Researcher: The target is emfourin, a protealysin inhibitor from Actinomycetes, with this sequence: MNDPARPNSSSGYAPQVVVVIVRTGGVGGIRRQWQVAPPYDEAARWVALIEQCPWDAPGEQTSGADRYVWSIRAHTPADRREREVPDHELAGPWRDLVEAVRDAAQD

The starting design is an 89-residue minibinder: SNLSPEELARVEELVMDLSLLMRFALENKGDPQATRIMLRVMERIIRREKEDPEFIRELLRIIRRKAREGDPELMRLVAEVVRSVMREN

Structure prediction before any mutation:
Amino acid sequence: MNDPARPNSSSGYAPQVVVVIVRTGGVGGIRRQWQVAPPYDEAARWVALIEQCPWDAPGEQTSGADRYVWSIRAHTPADRREREVPDHELAGPWRDLVEAVRDAAQD
Amino acid sequence: SNLSPEELARVEELVMDLSLLMRFALENKGDPQATRIMLRVMERIIRREKEDPEFIRELLRIIRRKAREGDPELMRLVAEVVRSVMREN
């Protein structure tokens, strides 16, 4: 029997941040996913990681030379953001964010 | 207050979020980029509610109460960000 979480309109608890990363590619187009919903006392650090990313900068389209394409979706108190990042652009703050999510998701 | 219980809960949640972001900014005031990011996030959140004056009045009321009840420096700074956003019109 599934027991889904119920909404609690009177609680001060709610996830402030959720990041979902999906990597697609390689032979067969294999999909991997990582997700983090950090505790409230870590949320501001995660907001800083997310907001340092260039969500609004022009991006390049993926190409057949890219091994992977990264779909990065972030929800914060301020915004919901989503962007596809080709493997060759996964650098700087994108790489910092992805590595942080993958490290948190391992444990 | 004329706000529903759900709206009041949202106001309380927003005060908690703004307090958390401001505390992080204060803890990292030697890093101007971190401070700038946190203030920008706070401003975006407040702007979403800017067109609901009843929500903003309740937000400021709770901030003033919390300043009186134990955290005056933090709450005064949060209120200043709210007032700054409201002056941008």
């Amino acid at each position: 029997m599934n027991d889904p979480a119920r909404p609690n309109s009177s609680s001060g608890y709610a996830p402030q941040v959720v990041v979902v990363i999906v990597r697609t590619g390689g032979v067969g187009g294999i999909r991997r996913q990582w997700q983090v919903a950090p505790p409230y006392d870590e949320a501001a650090r995660w907001v800083a990681l997310i907001e340092q990313c260039p969500w609004d900068a022009p991006g390049e389209q993926t190409s057949g030379a890219d091994r992977y394409v990264w779909s990065i979706r972030a929800h914060t108190p301020a915004d919901r953001r989503e962007r596809e990042v080709p493997d060759h652009e996964l650098a700087g703050p994108w790489r910092d964010l992805v590595e942080a999510v993958r490290d948190a998701a391992q444990d | 207050s004329n706000l529903s219980p759900e709206e009041l809960a949202r106001v309380e949640e927003l005060v908690m979020d703004l307090s958390l972001l401001m505390r992080f900014a204060l803890e990292n005031k030697g890093d101007p980029q971190a401070t700038r990011i946190m203030l920008r996030v706070m401003e975006r959140i407040i702007r979403r509610e800017k067109e609901d004056p009843e929500f903003i009045r309740e937000l400021l009321r709770i901030i003033r109460r919390k300043a009186r009840e134990g955290d005056p420096e933090l709450m005064r700074l949060v209120a200043e960000v709210v007032r700054s956003v409201m002056r941008e019109n």

Where do they meet?

Modeller: Binder helices 1 and 2 lie against a helical stretch of the target, from Y40 to Q52, and reach its loop residues P77 and A78, beside strand residues D79 and R81. Every structure and effect on binding here is computed rather than measured.

Researcher: What does I37→L do in helix 2?

Modeller: It is expected to give a much weaker binder. Binder I37 rests against target E51 and Q52, whereas the leucine variant cannot be placed reliably on the target. The two side chains are equal in size, so isoleucine's branching near the backbone may be what fits here.

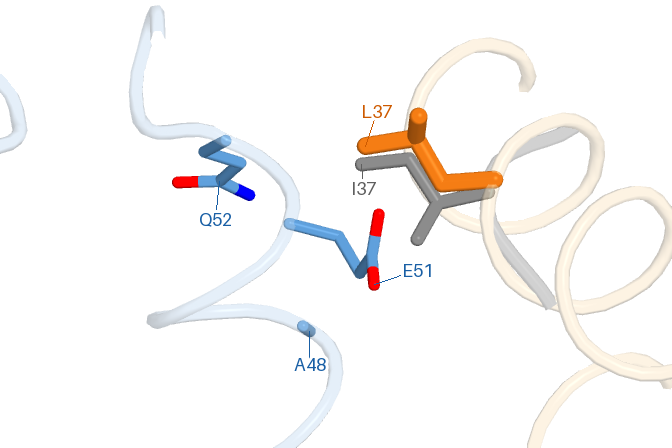
Binder I37→L overlaid on the earlier pose, with the old side chain gray, the new one orange, and target A48, E51 and Q52 blue. Dashes in these pictures mark polar contacts in a single prediction; the description keeps to bonds found in a majority of the models.

Researcher: And M38→F together with R48→L?

Modeller: That pair is expected to be a far weaker binder than the start, with no dependable pose. In helix 2, M38 covers target V47 and A48, while R48 hydrogen-bonds to the backbone of target P77 and A78. Leucine cannot make those bonds, and a rigid ring may fit less readily than methionine, but either could be responsible.

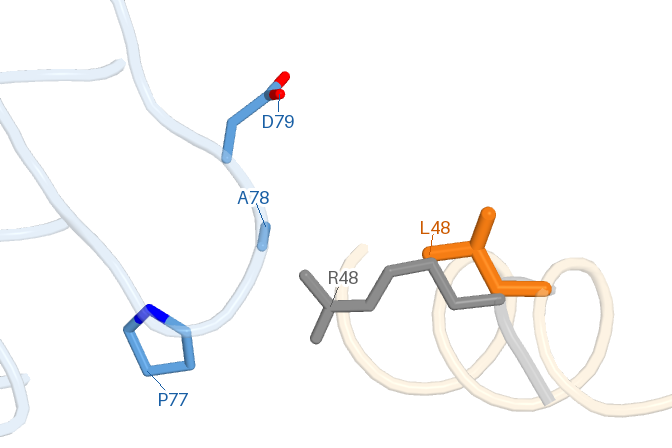
Binder R48→L overlaid on the earlier pose, beside target P77, A78 and D79.

Researcher: What about R44→V alone?

Modeller: A much weaker binder is expected. R44, in binder helix 2, forms a salt bridge with target E51, although it also lies near the positive target R81. With valine, no convincing complex emerges, which suggests that arginine's reach and charge outweigh that repulsion.

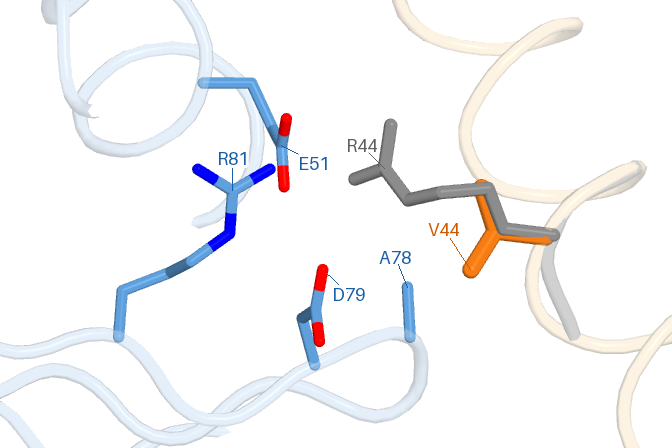
Binder R44→V overlaid on the earlier pose, near target E51, D79 and R81.

Researcher: Suppose R44→Q comes with M38→A?

Modeller: This too is expected to be a far weaker binder, and its placement is uncertain. Glutamine is polar but lacks the charge to pair with target E51, and alanine offers little to cover target V47 and A48. The step does not separate these effects.

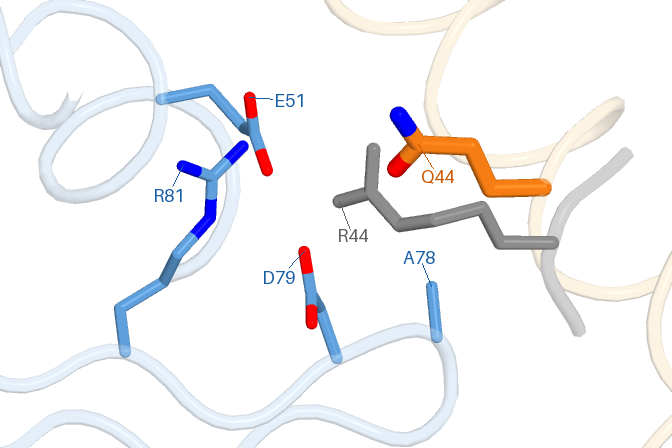
Binder R44→Q with target E51, A78, D79 and R81.

Researcher: How does V41→L with R44→F fare?

Modeller: It is expected to be a weaker binder than the start. V41, in binder helix 2, sits against target V47 and E51. Leucine might crowd that spot, and phenylalanine gives up the salt bridge, but without a trustworthy pose these remain inferences.

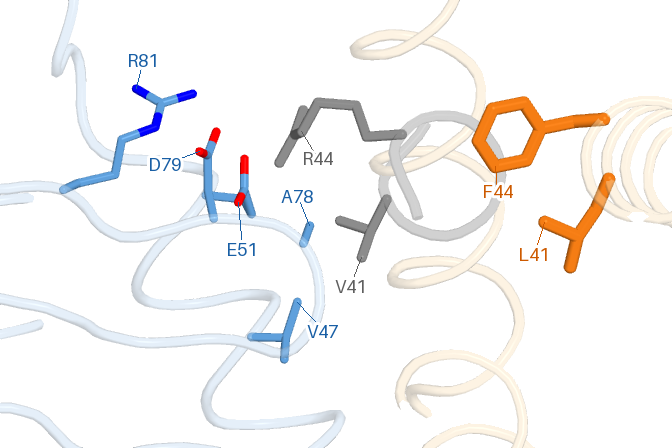
Binder V41→L and R44→F overlaid on the earlier pose, near target V47, E51 and D79.

Researcher: And F24→W with M38→G, one in each helix?

Modeller: Together they are expected to make a much weaker binder, with no settled position on the target. Binder F24 lies on target A44 and R45, where tryptophan needs more room. Glycine removes the side chain covering target V47 and A48 and may also loosen helix 2.

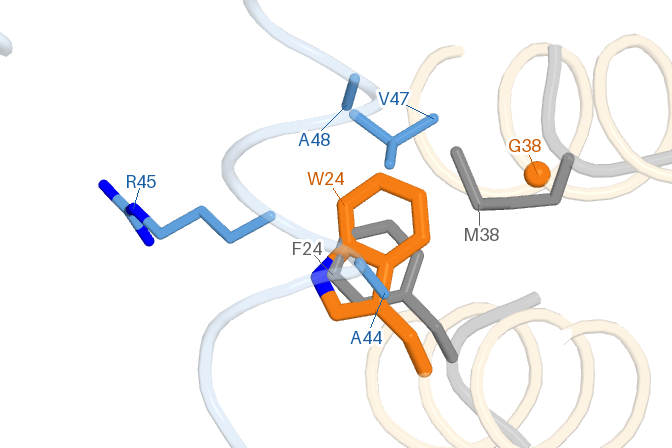
Binder F24→W and M38→G with target A44, R45, V47 and A48.

Researcher: What happens with E13→Q in helix 1?

Modeller: It is expected to be a much stronger binder, and becomes the best design so far. Binder E13 only grazes target A14 and Q16, and Q13 just brushes target Y40. Elsewhere, binder R48 gains packing against target A78. Removing a negative charge may help, but these light contacts do not explain so large a change.

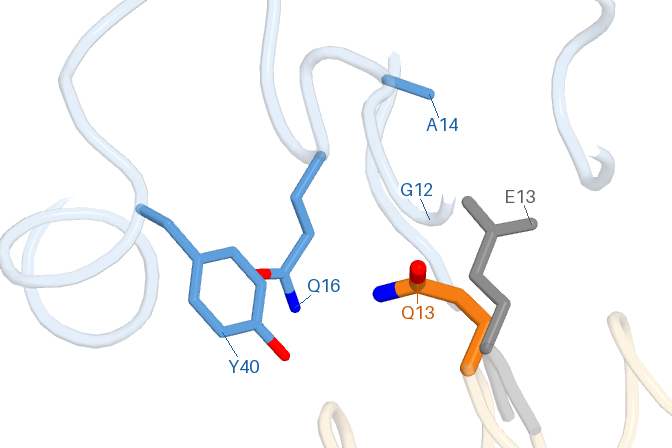
Binder E13→Q with target A14, Q16 and Y40.

Researcher: With Q13 carried forward, what does L20→F do?

Modeller: The result is expected to be a far weaker binder. L20, in binder helix 1, nestles against target Y40 and A44, while the phenylalanine variant has no reliable pose. Both are hydrophobic, so the ring's size or shape is the likelier difficulty.

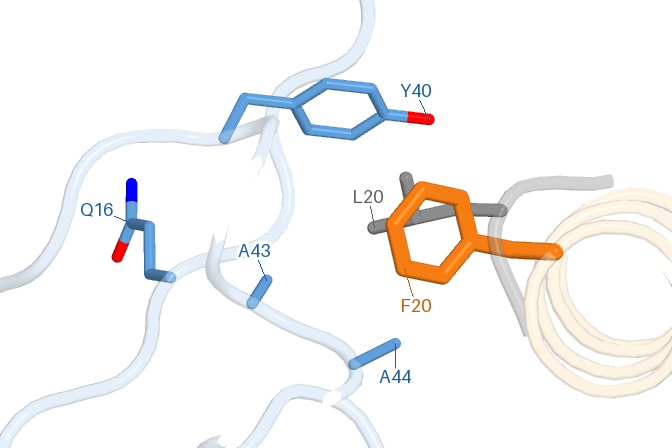
Binder L20→F with target Y40, A43 and A44.

Researcher: What about D17→L plus V41→K?

Modeller: A much weaker binder is expected, and its docking is unresolved. D17, in binder helix 1, hydrogen-bonds with target Y40, including through backbone, and leucine's side chain cannot hydrogen-bond. Lysine puts a long, charged group where V41 meets target V47 and E51. Either change could account for the loss.

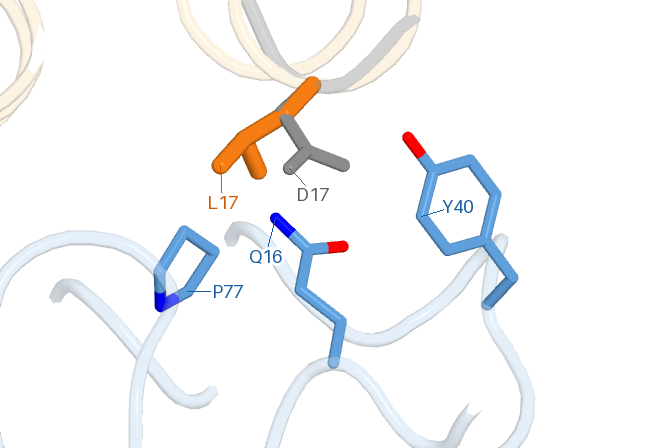
Binder D17→L overlaid on the earlier pose, beside target Q16, Y40 and P77.

Researcher: And swapping isomers, with L20→I and I45→L?

Modeller: That variant is expected to be a weaker binder. Binder I20 keeps target Y40 but loses the contact leucine makes with target A44, and neighbouring binder L21 loses target V47. In helix 2, L45 still meets target P77 and A78. The lost packing points toward helix 1, though neither substitution is isolated.

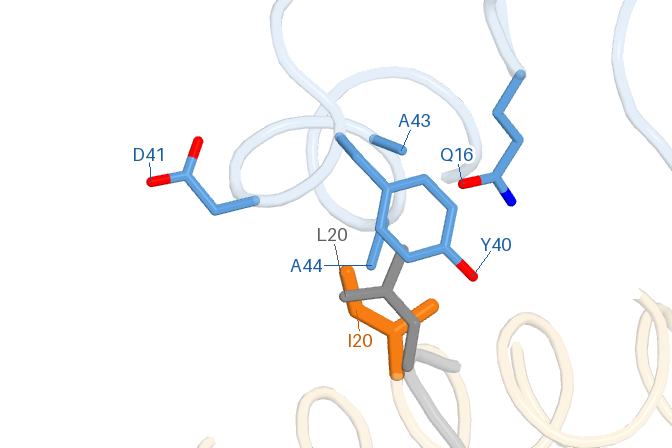
Binder L20→I with target Y40, A43 and A44.

Researcher: What does F24→W do by itself?

Modeller: It is expected to give a much weaker binder than the best design so far. Here binder F24 spans target A44, R45 and A48, whereas tryptophan keeps only A44. Binder I37 picks up target E51, apparently without compensating. The larger ring seems to lie less well along the target helix.

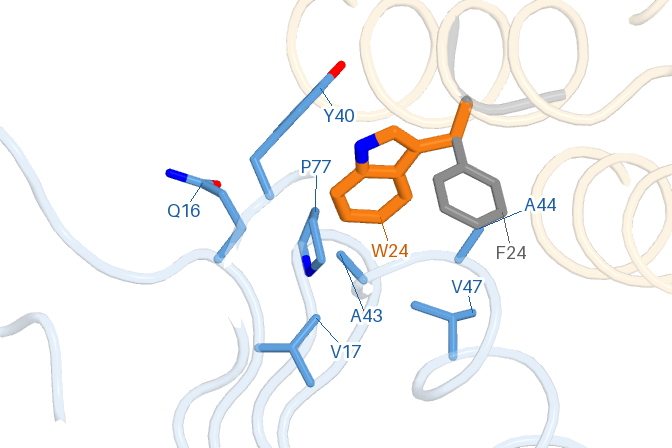
Binder F24→W, with the old binder overlaid on the new pose, near target Y40, A44 and V47.

Researcher: How about L21→F with A34→I?

Modeller: This is expected to be a stronger binder, so both join Q13 in the best design so far. In helix 1, F21 keeps leucine's contacts with target A44 and V47 and also reaches P77, plausibly bridging the target's helix and loop with a nonpolar ring. In helix 2, A34 has no lasting contact, while I34 skims target Q52. Binder Q33, I37 and R44 gain packing on target Q52, E51 and A78 respectively, though binder F24 loses target A48. Neither substitution can take the credit alone.

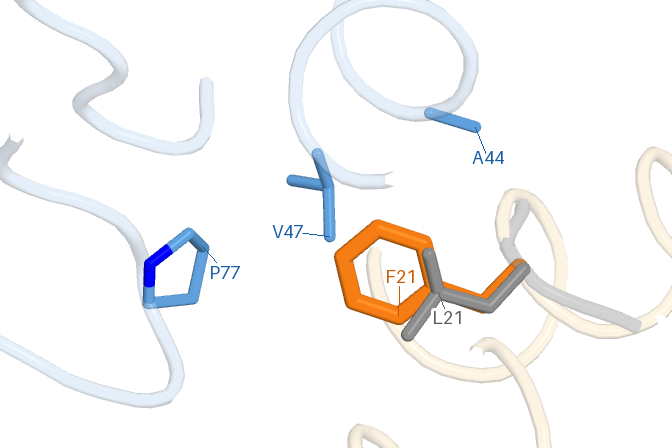
Binder L21→F with target A44, V47 and P77.

Researcher: On that design, what does E12→F change?

Modeller: It is expected to be about as strong a binder, and is not kept. Neither side chain at this helix 1 position holds a contact with the target, which probably explains the tolerance.

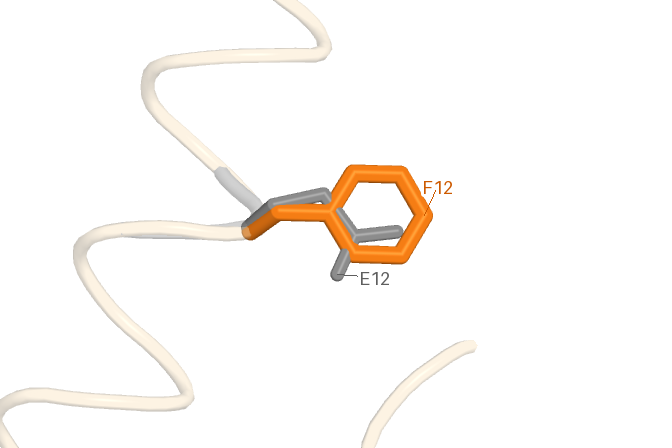
Binder E12→F, with the old binder overlaid on the new pose and no target residue close enough to draw.

Researcher: And D17→M with I45→W?

Modeller: A weaker binder is expected. Binder M17 touches target Y40 without aspartate's hydrogen bonds, and W45 keeps target P77 but trades A78 for Y13 and Q16. The pose shifts, bringing binder F21, F24 and M38 onto target A43, A48 and A44 respectively. Meanwhile, binder M16 loses its backbone hydrogen bond to target Y40, and binder L20 and I37 lose target A44 and Q52. The new packing apparently cannot repay those losses.

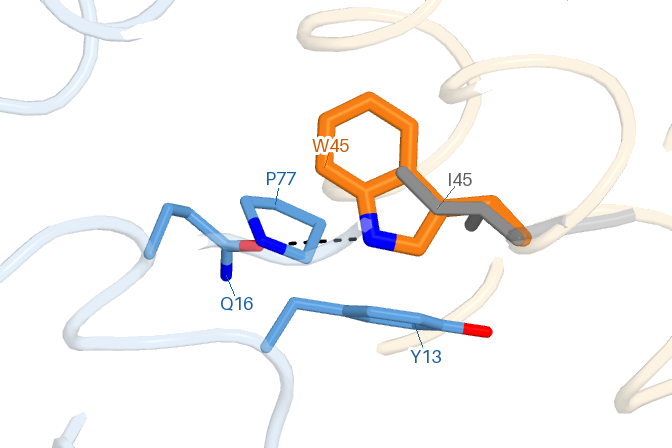
Binder I45→W, with the old binder overlaid on the new pose, beside target Y13, Q16 and P77.

Researcher: What about R44→S and I45→M?

Modeller: They are expected to produce a far weaker binder. In the best design so far, R44 leans on target A78 and forms its salt bridge with target D79. Serine scarcely reaches A78, and binder M45 holds target P77 but lets go of A78. Binder L20 and V41 also lose target A44 and V47, suggesting that the disturbance spreads beyond the loop.

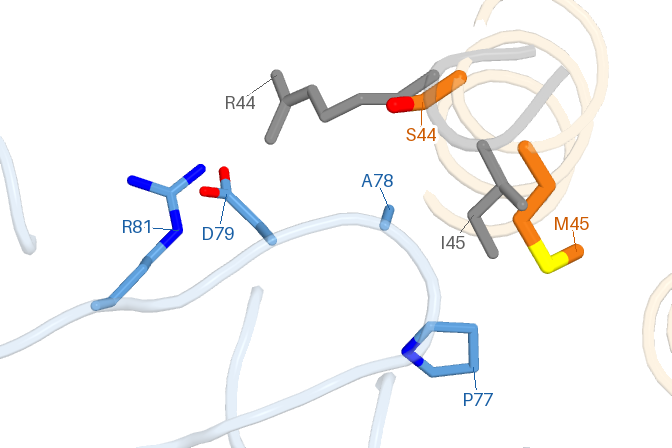
Binder R44→S and I45→M with target P77, A78, D79 and R81.

Researcher: What does Q13→F do?

Modeller: It is expected to be a binder of similar strength, so Q13 stays. Glutamine now rests on target Y13, and phenylalanine adds target R6 and S9 for no clear benefit. Perhaps what matters here is being uncharged, which both are and glutamate is not.

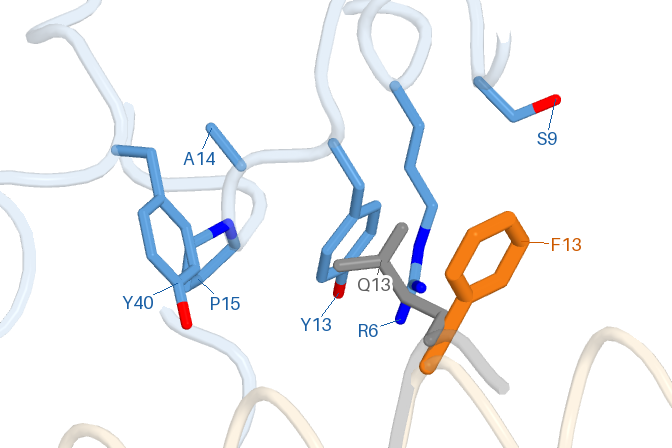
Binder Q13→F with target R6, S9 and Y13.

Researcher: And L20→V with R44→W?

Modeller: That combination is expected to be a much weaker binder, lacking a credible pose. Valine may be too short to span target Y40 and A44 as leucine does, and tryptophan cannot replace the salt bridge to target D79.

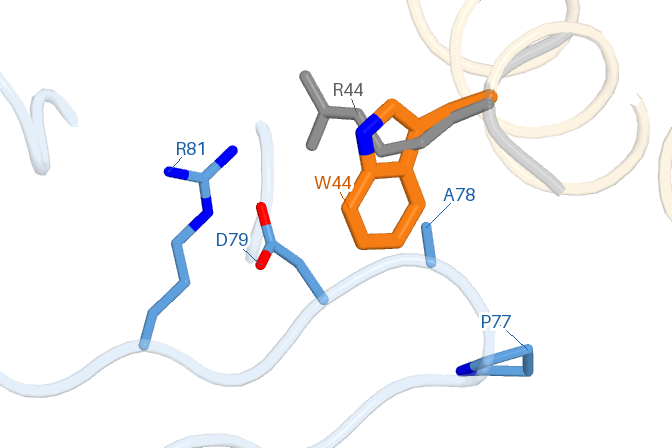
Binder R44→W overlaid on the earlier pose, near target A78, D79 and R81.

Researcher: How does I37→W with R40→E turn out?

Modeller: A far weaker binder is expected, with no clear placement. In binder helix 2, I37 lies against target E51 and Q52, and R40 forms a salt bridge with that same E51. Glutamate would turn attraction into repulsion, while tryptophan adds bulk where even leucine is poorly tolerated.

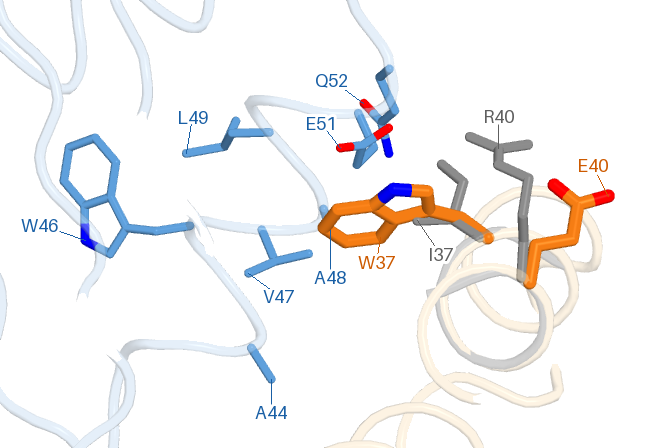
Binder I37→W and R40→E overlaid on the earlier pose, near target A48, E51 and Q52.

Researcher: What about F21→Y with R44→E?

Modeller: This is expected to be a much weaker binder, and the complex is poorly defined. Tyrosine would bring a hydroxyl into the nonpolar patch of target A44, V47 and P77. Glutamate might suit target R81, but would face the negative D79 that arginine pairs with. Their separate costs are unknown.

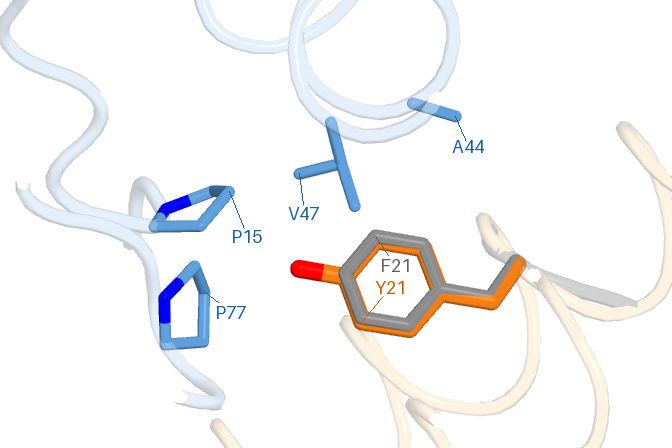
Binder F21→Y overlaid on the earlier pose, beside target A44, V47 and P77.

Researcher: Which design ranks highest overall?

Modeller: The one carrying E13→Q, L21→F and A34→I, expected to be a much stronger binder than the start, with a confidently predicted interface: SNLSPEELARVEQLVMDLSLFMRFALENKGDPQITRIMLRVMERIIRREKEDPEFIRELLRIIRRKAREGDPELMRLVAEVVRSVMREN

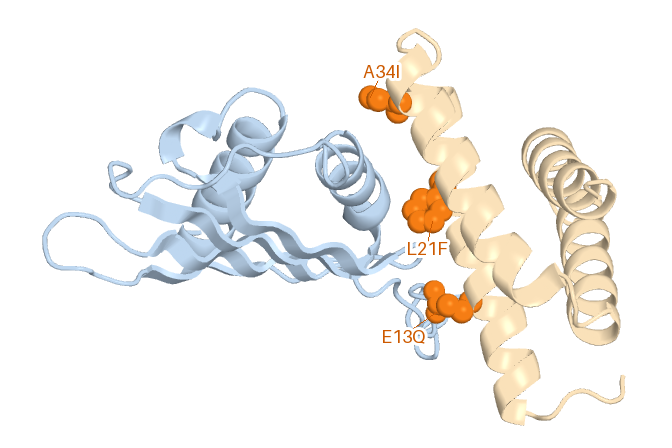
The final complex, with the target pale blue, the binder pale orange and the side chains that differ from the start as orange spheres.

Researcher: So what does this target want from a binder?

Modeller: On binder helix 1, the predictions favor hydrogen bonds from D17 and the M16 backbone to target Y40, with L20, F21 and F24 forming a hydrophobic surface around target A44. Position 13 does best uncharged, as glutamine or phenylalanine.

On binder helix 2, they favor nonpolar I37, M38 and V41 along the target helix and I45 on the loop, with I34 supported only alongside F21. Arginines supply the polar contacts: binder R40 to target E51, R44 to target D79, and R48 to the backbone of target P77 and A78.

Single substitutions argue against phenylalanine at binder position 20, tryptophan at 24, leucine at 37 and valine at 44, and every pair that replaces R44 also ranks lower. Support for most other positions comes from contacts or paired changes and is less certain. Overall, the predictions favor closely fitting hydrophobic side chains and intact polar partners over added bulk.